# Antibody design against the cystatin Hv-CPI6: a review of interface changes

This site asks one antibody to satisfy several kinds of chemistry at once. Its strands mix leucine, valine and isoleucine with lysines and acidic residues, so burying a nonpolar patch means approaching a charge. Beside them lies an N-terminal loop with a methionine, an arginine and backbone groups available for hydrogen bonding. The target is the cystatin Hv-CPI6 from Cucumis, and the binder is an antibody Fv.

Target sequence: MGRAEPIKDVNDSEVKFAAGQAVKIHNDQKHDTLVFIRVVNGLKQEVDTAKLYSLLIEATNGDGTHWGYIAKIKLWPKAPSHYDPYSHTFELISWEDPLKFWN

Starting design: VH: EVQLVESGGGLVQPGGSLRLSCVASGFTFSSYAMNWVRQAPGKGLEWLSYISSSGSSIYYADSVKGRFTISRDNAKNSMYLQMNSLRAEDTAVYYCVRELDPEEIGEITNAFASWGQGTLVTVSS VL: DIVMTQSPLSLPVTPGEPASISCRSSQSLLQVGITFLDWYLQKPGQSPQLLIYLASKRASGVPDRFSGSGSGTDFTLKISRVEAEDVGVYYCMQSLDDPTFGQGTRLEIK

In silico complex, binder last:
């Protein structure tokens, strides 16, 4: 297991992709309609062959109100294939209900 | 019982080299990240270096970068600190440190839970 | 580096009285609802021992007279009733980035 450390670039494509997947999985599991806006900050950690992202995600329910959500999501690289050589497997580990977003 | 035993300290001249060892027991060494921390006599604590459980991630404090090298041998339950180009200000007790077990407590933390007894390094003419 | 500043640096205390130690970081230690602030006690002649992790959680075997609080940049360690075995130097540490320690607070019996 690796040390939990801050994500230096929250706009990195893998970080944004993991955040988007976390929102998608949450919406599917809870029958919610959140729209991902951005990653505010986060931690990354190596866990065996996976990456664990702990992300503070800004999202909205479409009423113009933005909320902060904390999600922990694991990501594994899939074995390359002829059809999909770069896809990942995701597991949403936890999702915390929103509190007021920084004001 | 978690045990960390440092060895290899001693007296060395400025510009010299020394290799510290830390032998671990009482836990699965290969599953844990490890750290070196030092304390100059009568002074505070200074983190020096980190190595991940597999050895794939390594970090150094600026004060020792380029002079010190951390390594580990998981088959021997051992961690090492190779110290080169030693200076008087490197005189300190050197501690081997294991982080808190996040699986046991169920939370993400980098806290230093287990410390060895320390080994003294004296750099003097 | 994140600079950790402790106050006071010396704290004489009468046994049975409360004690309070302050720690301030040069930037927020809060990331994703996690606060990377830990407290250690080094008793005379001993290695440091973990007291508090995640700003407020007691390590195993630490008496409940020890409590930690704070979020962001301002942190406090409190001892509700100081006992003779509490003598030593207290260090705060941030572990959000490359770890750095405060200067230490020496707690002594008056």
């Amino acid at each position: 297991m690796g040390r939990a450390e801050p994500i230096k670039d929250v706009n990195d494509s893998e970080v944004k992709f993991a955040a988007g997947q976390a929102v998608k999985i949450h919406n599917d599991q809870k029958h919610d309609t959140l729209v991902f806006i951005r990653v505010v900050n986060g931690l990354k950690q190596e866990v065996d062959t996976a990456k664990l992202y702990s992300l503070l995600i800004e999202a909205t329910n479409g009423d113009g109100t933005h909320w902060g959500y904390i999600a922990k999501i694991k990501l594994w690289p899939k074995a390359p294939s002829h059809y999909d050589p770069y896809s990942h497997t995701f597991e949403l580990i936890s999702w915390e209900d929103p509190l007021k977003f920084w004001n | 019982e978690v045990q960390l035993v440092e060895s290899g300290g001693g007296l060395v001249q400025p510009g010299g080299s020394l290799r510290l060892s830390c032998v671990a027991s009482g836990f699965t060494f290969s599953s844990y990240a490890m750290n070196w921390v030092r304390q100059a006599p009568g002074k505070g604590l200074e983190w020096l270096s980190y190595i991940s459980s597999s050895g794939s991630s390594i970090y150094y404090a600026d004060s020792v970068k380029g002079r010190f090298t951390i390594s580990r041998d998981n088959a021997k339950n051992s961690m090492y600190l190779q110290m080169n180009s030693l200076r008087a200000e490197d005189t300190a007790v050197y501690y081997c440190v294991r982080e808190l077990d996040p699986e046991e407590i169920g939370e993400i933390t980098n806290a230093f839970a287990s410390w060895g007894q320390g080994t003294l390094v004296t750099v003097s003419s | 580096d994140i600079v950790m500043t402790q106050s006071p640096l010396s704290l004489p205390v009468t046994p049975g009285e409360p004690a309070s130690i302050s720690c301030r970081s040069s930037q927020s230690l809060l990331q994703v609802g996690i606060t990377f602030l830990d407290w250690y006690l080094q008793k005379p002649g001993q290695s440091p021992q973990l007291l508090i992790y995640l700003a407020s959680k007691r390590a195993s075997g630490v008496p409940d007279r020890f409590s930690g609080s704070g979020s962001g940049t301002d942190f406090t360690l409190k001892i509700s009733r100081v006992e003779a075995e509490d003598v030593g130097v207290y260090y705060c540490m941030q572990s959000l980035d490359d770890p750095t320690f405060g200067q230490g607070t020496r707690l002594e019996i008056k």

Every structure here, and every verdict on whether binding rises, falls or holds, comes from computation rather than measurement. Antibody residues carry the label VH or VL, and unlabelled residues belong to the target. Numbering runs sequentially along each chain and follows no antibody scheme.

In the starting model, CDR-H2, CDR-H3 and CDR-L3 meet the target's N-terminal loop, while CDR-L1 rests on the strands around Leu43.

## 1. VH S31F

The S31F change in CDR-H1 has essentially no predicted effect on binding. VH Ser31 only grazes target Met1, whereas the phenylalanine variant forms a hydrogen bond to it, backbone to backbone. That bond does not involve the ring, which appears to find no surface to cover. The starting design remains the parent sequence.

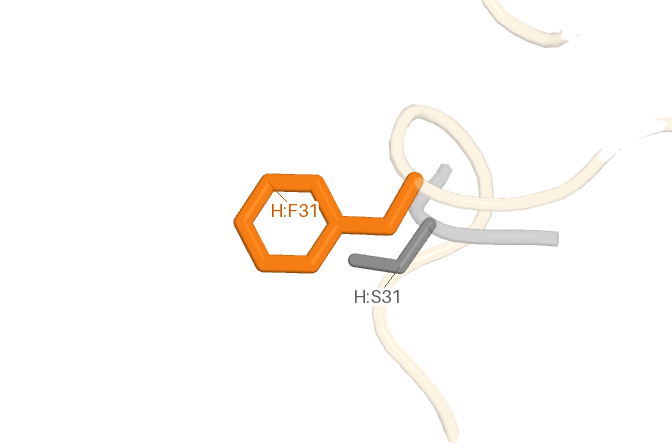
VH S31F, with no target residue near enough to draw; close-ups show the old side chain in gray, the new one in orange and any target residues in blue. Here and below, any dashes link polar atoms that lie close in one sampled model; only those that persist from model to model count as bonds in the text.

## 2. VL V32F

The calculation is indifferent to V32F in CDR-L1. VL Val32 nestles against target Gly42, Leu43, Ser54, Leu55 and Leu56. Phenylalanine covers much the same patch, trading Leu55 for Asn41, and its backbone hydrogen bond moves from Asn41 to Ser54. Elsewhere, VH Pro102 gains packing against Gln45 and Val47, while some packing on Arg3 and Pro6 disappears. Gains and losses may cancel, and valine is kept.

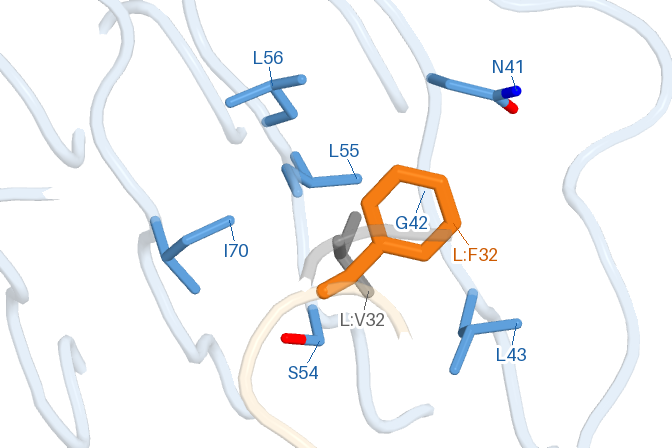
VL V32F among target Asn41, Gly42, Leu43, Ser54, Leu55, Leu56 and Ile70.

## 3. VH Y59D

With Y59D in CDR-H2, the variant is predicted to bind better. VH Tyr59 donates a hydrogen bond to target Glu5, and the aspartate that replaces it has no consistent partner in this model. The contacts therefore do not explain why a small acid does better than a large aromatic residue. Y59D enters the parent sequence.

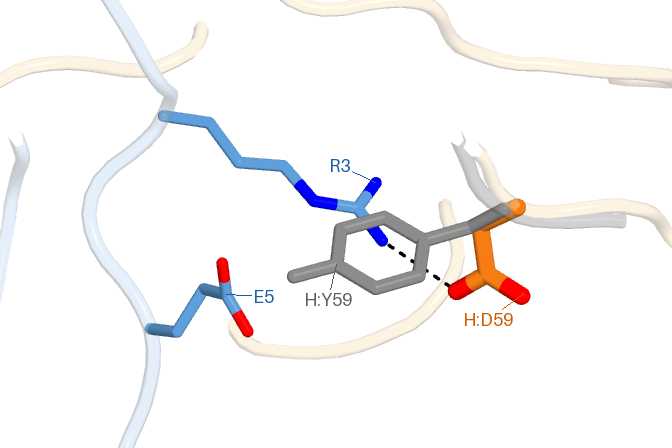
VH Y59D beside target Arg3 and Glu5.

## 4. VH S31G

Removing a side chain with S31G leaves predicted binding about where it was. Serine and glycine alike make only glancing contact with target Met1, so there seems to be little to lose. The parent sequence keeps its serine.

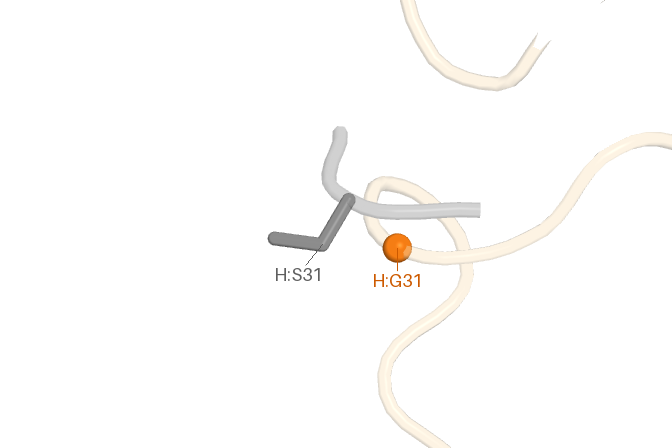
VH S31G, with no target residue close enough to be shown.

## 5. VH E103D

E103D, in CDR-H3, is strongly favored by the calculation. VH Glu103 lies against target Met1, with its carboxylate close to the like charge of Asp48. Aspartate, one methylene shorter, instead rests on Val47 and forms a salt bridge with Lys74. VH Ser31 also gains a hydrogen bond to Asp48, and VH Pro102 settles onto Gln45 and Val47, although VH Ile108 leaves Lys72 and VL Leu96 leaves Pro6.

The side chain's charge is unchanged, so the benefit probably comes from its placement, which turns a repulsion into an attraction. This variant becomes the parent sequence.

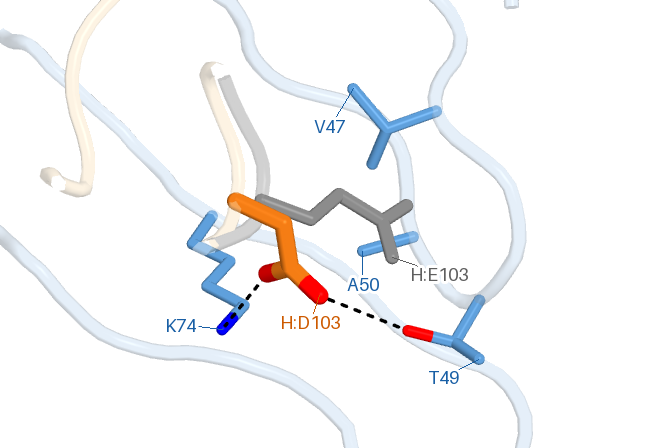
VH E103D, with the old binder laid onto the new pose, near target Val47, Thr49, Ala50 and Lys74.

## 6. VH N110D

The predicted effect of N110D in CDR-H3 is neutral. VH Asn110 lies along target Arg3 and hydrogen-bonds to Gln45 and to the backbone of Ala4. Aspartate has nearly the same shape and preserves these contacts, but its charge brings no salbridge-forming contact with the arginine. The change is not carried forward.

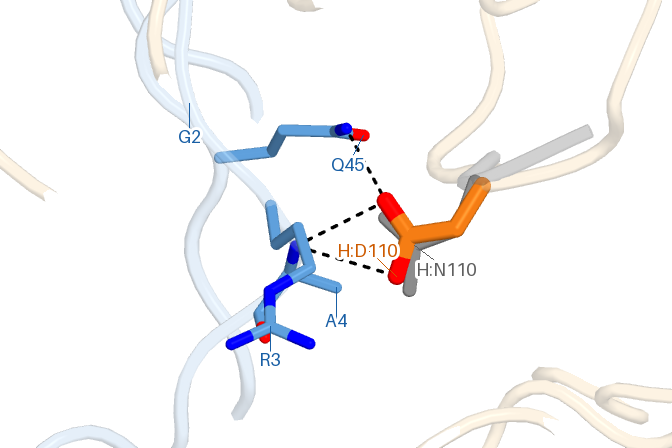
VH N110D with target Gly2, Arg3, Ala4 and Gln45.

## 7. VL F36W

The F36W variant, altered in CDR-L1, is predicted to bind far worse. Tryptophan contacts target Ala4 and Leu43 just as VL Phe36 does, but nearby VL Ile34 loses its packing against Lys72. The larger indole may disturb how the loop seats, though the visible loss is modest for so large a penalty. Phenylalanine stays.

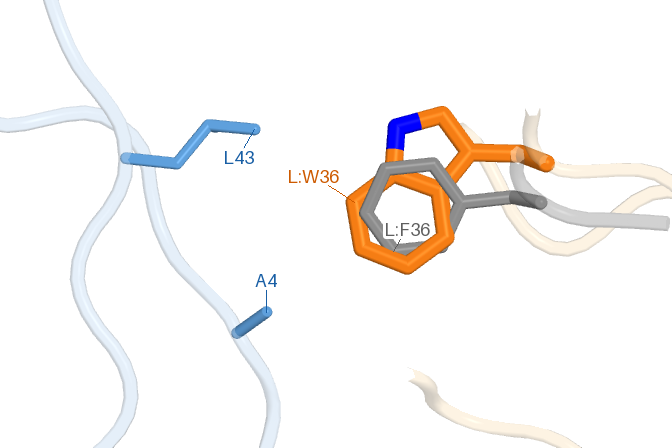
VL F36W against target Ala4 and Leu43.

## 8. VH P102S

The calculation disfavors P102S in CDR-H3. VH Pro102 sits on target Gln45 and Val47, whereas serine contacts Met1 and the binding pose shifts. VH Ser31 loses its hydrogen bond to Asp48, and VH Ser53 loses packing and a backbone hydrogen bond with Met1. New contacts with Lys72, Asn41 and Pro6 evidently do not compensate. Proline, which is retained, probably supplies both a nonpolar surface and a useful restraint on the loop.

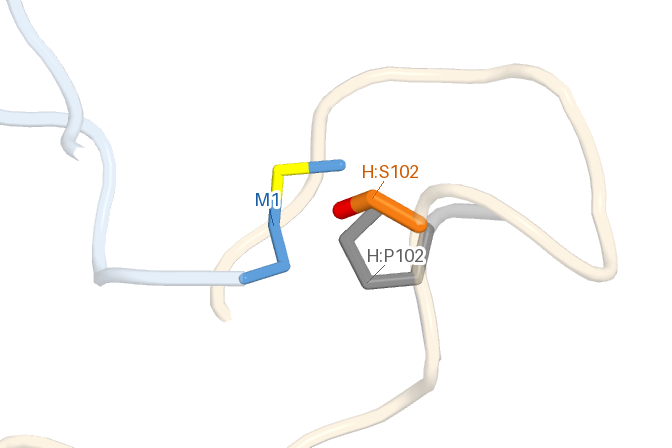
VH P102S near target Met1, with the old binder laid onto the new pose.

## 9. VH G106N

For G106N in CDR-H3, the predicted effect is positive. VH Gly106 scarcely reaches target Ile93, while asparagine lies against it. No new hydrogen bond appears, so the gain plausibly comes from filling space over the strand, which even a polar side chain can do. G106N joins Y59D and E103D in the parent sequence.

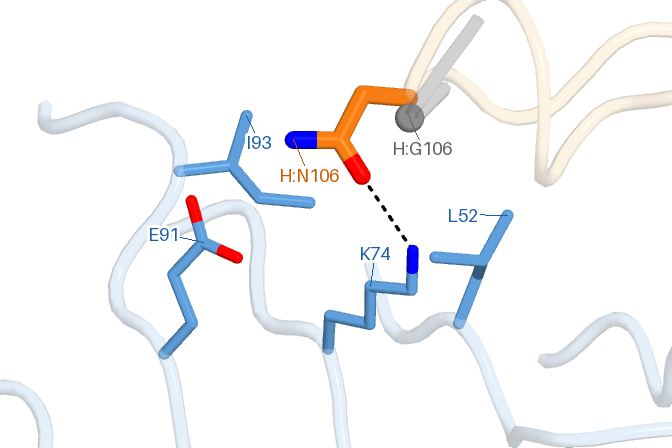
VH G106N with target Leu52, Lys74, Glu91 and Ile93.

## 10. VH N110D

Made in the parent sequence that now includes VH Asn106, N110D again leaves predicted binding essentially unchanged. Either residue maintains the contacts with target Arg3, Ala4 and Gln45. This suggests that shape and hydrogen bonding matter more here than charge, and asparagine remains.

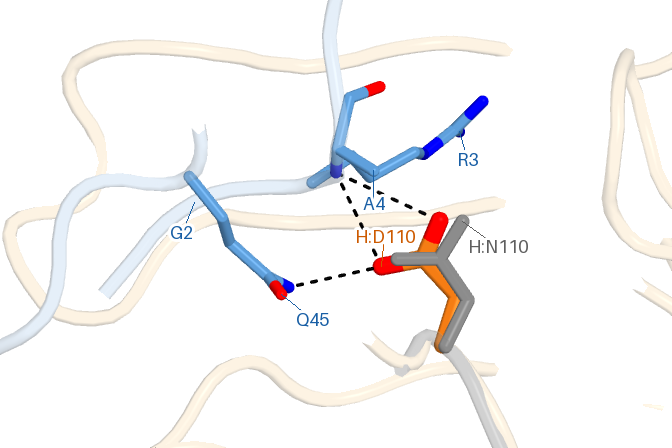
VH N110D in the updated parent sequence, beside target Gly2, Arg3, Ala4 and Gln45.

## 11. VH Y50F

Y50F in CDR-H2 is neither favored nor disfavored by the calculation. VH Tyr50 leans on target Arg3 and hydrogen-bonds to its backbone. Phenylalanine gives up that bond but keeps the packing and extends it to Gly2. VH Ala33 gains contact with Met1, while VH Asn110 no longer packs against Arg3, nor VL Ile34 against Ser54. The hydroxyl seems dispensable, but removing it offers no advantage and tyrosine is kept.

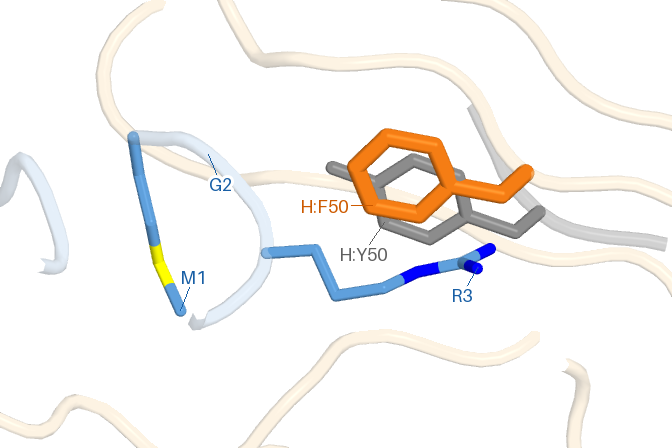
VH Y50F alongside target Met1, Gly2 and Arg3.

## 12. VL V32F

In the current parent sequence, V32F has a negative predicted effect. VL Val32 now already makes the backbone hydrogen bond to target Ser54, so phenylalanine adds nothing there. The ring again trades Leu55 for Asn41, and neighboring VL Gln31 loses contact with Leu43.

In variant 2, where this change is neutral, it also brings VH Pro102 onto Gln45 and Val47. The parent sequence now has that packing, which may leave the extra bulk with no offsetting benefit. Valine stays.

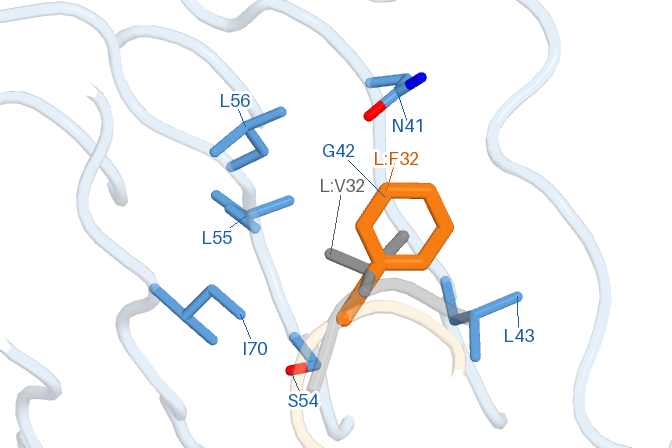
VL V32F in the current parent sequence, among target Asn41, Gly42, Leu43, Ser54, Leu55, Leu56 and Ile70.

## 13. VH S31G

Returning to S31G gives a variant predicted to bind about as well as the parent sequence. VH Ser31 by now touches target Asp48 and hydrogen-bonds to it, whereas glycine only brushes Asp48 and Met1. That bond apparently contributes little, perhaps because water can replace it. The change is not adopted.

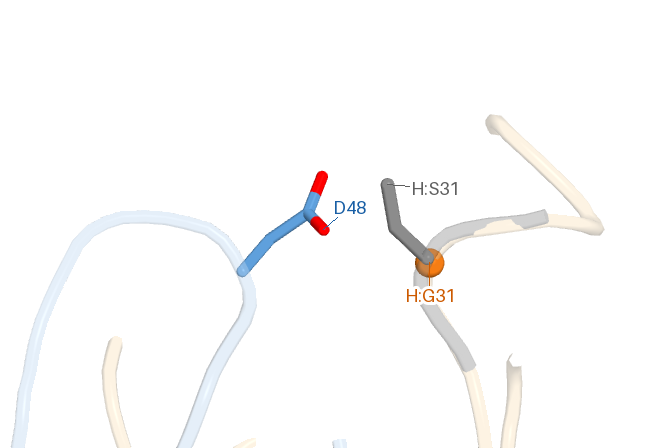
VH S31G next to target Asp48.

## 14. VH D59Q

D59Q makes no appreciable difference to predicted binding. In the current parent sequence VH Asp59 forms a salt bridge with target Arg3, while glutamine has no lasting contact. Since the bridge can go at little cost, the earlier gain from Y59D may owe more to removing tyrosine than to adding a charge. Aspartate is retained.

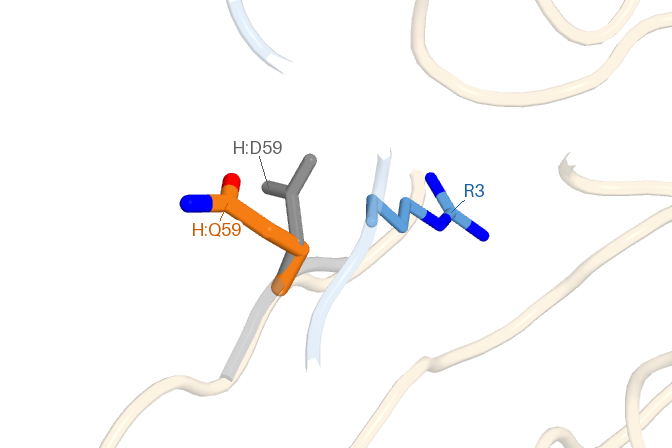
VH D59Q next to target Arg3.

## 15. VL I34E

The variant carrying I34E in CDR-L1 is predicted to bind worse. VL Ile34 fits against target Leu43, Ser54 and Lys72. Glutamate exchanges that packing for a salt bridge with Lys72, and the backbone of VL Gly33 loses its hydrogen bond to the same lysine. Added contacts from VH Asp103 and VH Ile108 do not rescue the variant. The ion pair probably cannot repay the lost packing and the cost of stripping water from a carboxylate. Isoleucine is kept.

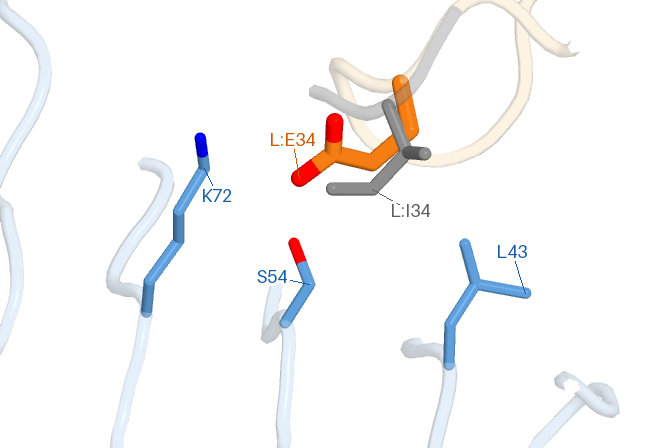
VL I34E with target Leu43, Ser54 and Lys72.

## 16. VH T109I

T109I in CDR-H3 is strongly disfavored by the calculation. The backbone of VH Thr109 hydrogen-bonds to target Gln45, but isoleucine holds no stable contact. The losses spread: VH Ser31 loses its bond to Asp48, VH Asp59 its bridge to Arg3 and VH Pro102 its contact with Met1, although VL gains packing on Asn41 and Pro6. Because a side-chain change breaks a backbone interaction, threonine's smaller size or its hydroxyl may be supporting the loop's conformation. The parent sequence is unchanged.

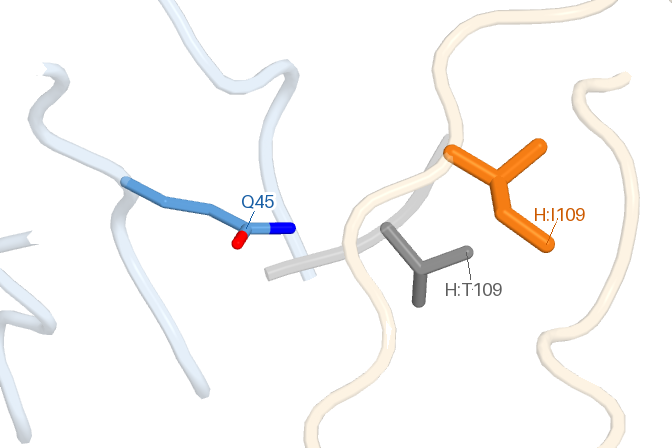
VH T109I beside target Gln45.

## The resulting design and what the site wants

The best design is variant 9, which carries VH Y59D, E103D and G106N and is predicted to bind far better than the start, with a confidently modelled interface.

Final sequence: VH: EVQLVESGGGLVQPGGSLRLSCVASGFTFSSYAMNWVRQAPGKGLEWLSYISSSGSSIDYADSVKGRFTISRDNAKNSMYLQMNSLRAEDTAVYYCVRELDPDEINEITNAFASWGQGTLVTVSS VL: DIVMTQSPLSLPVTPGEPASISCRSSQSLLQVGITFLDWYLQKPGQSPQLLIYLASKRASGVPDRFSGSGSGTDFTLKISRVEAEDVGVYYCMQSLDDPTFGQGTRLEIK

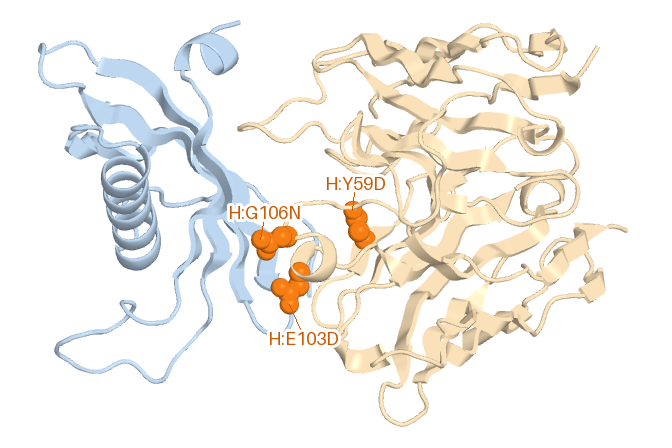
The final complex, with the target in pale blue, the binder in pale orange and the side chains that differ from the start as orange spheres.

The predictions favor an interface carried by CDR-H3 and CDR-L1 on the target's strands. In CDR-H3, they prefer proline at VH 102 over Gln45 and Val47, and a short acid at VH 103 that reaches Lys74 while avoiding Asp48. They also favor asparagine over glycine at VH 106, against Ile93, and threonine at VH 109, whose backbone meets Gln45. VH Glu107 pairs with Lys72 and VH Ile108 covers the strands around Leu43 and Leu52, though no variant tests either position.

In CDR-L1, the calculation favors nonpolar side chains of the existing size around Leu43: valine at VL 32, isoleucine at VL 34 and phenylalanine at VL 36. Positions near the target's N-terminal loop are more permissive. VH 50 accepts tyrosine or phenylalanine, VH 59 aspartate or glutamine, VH 110 asparagine or aspartate, and VH 31 serine, glycine or phenylalanine.

The predictions argue against extra bulk at VL 32 or VL 36, an acid at VL 34, tyrosine at VH 59, serine at VH 102 and isoleucine at VH 109. They favor a charge where it replaces repulsion with attraction, but not where its salt bridge comes at the expense of close packing.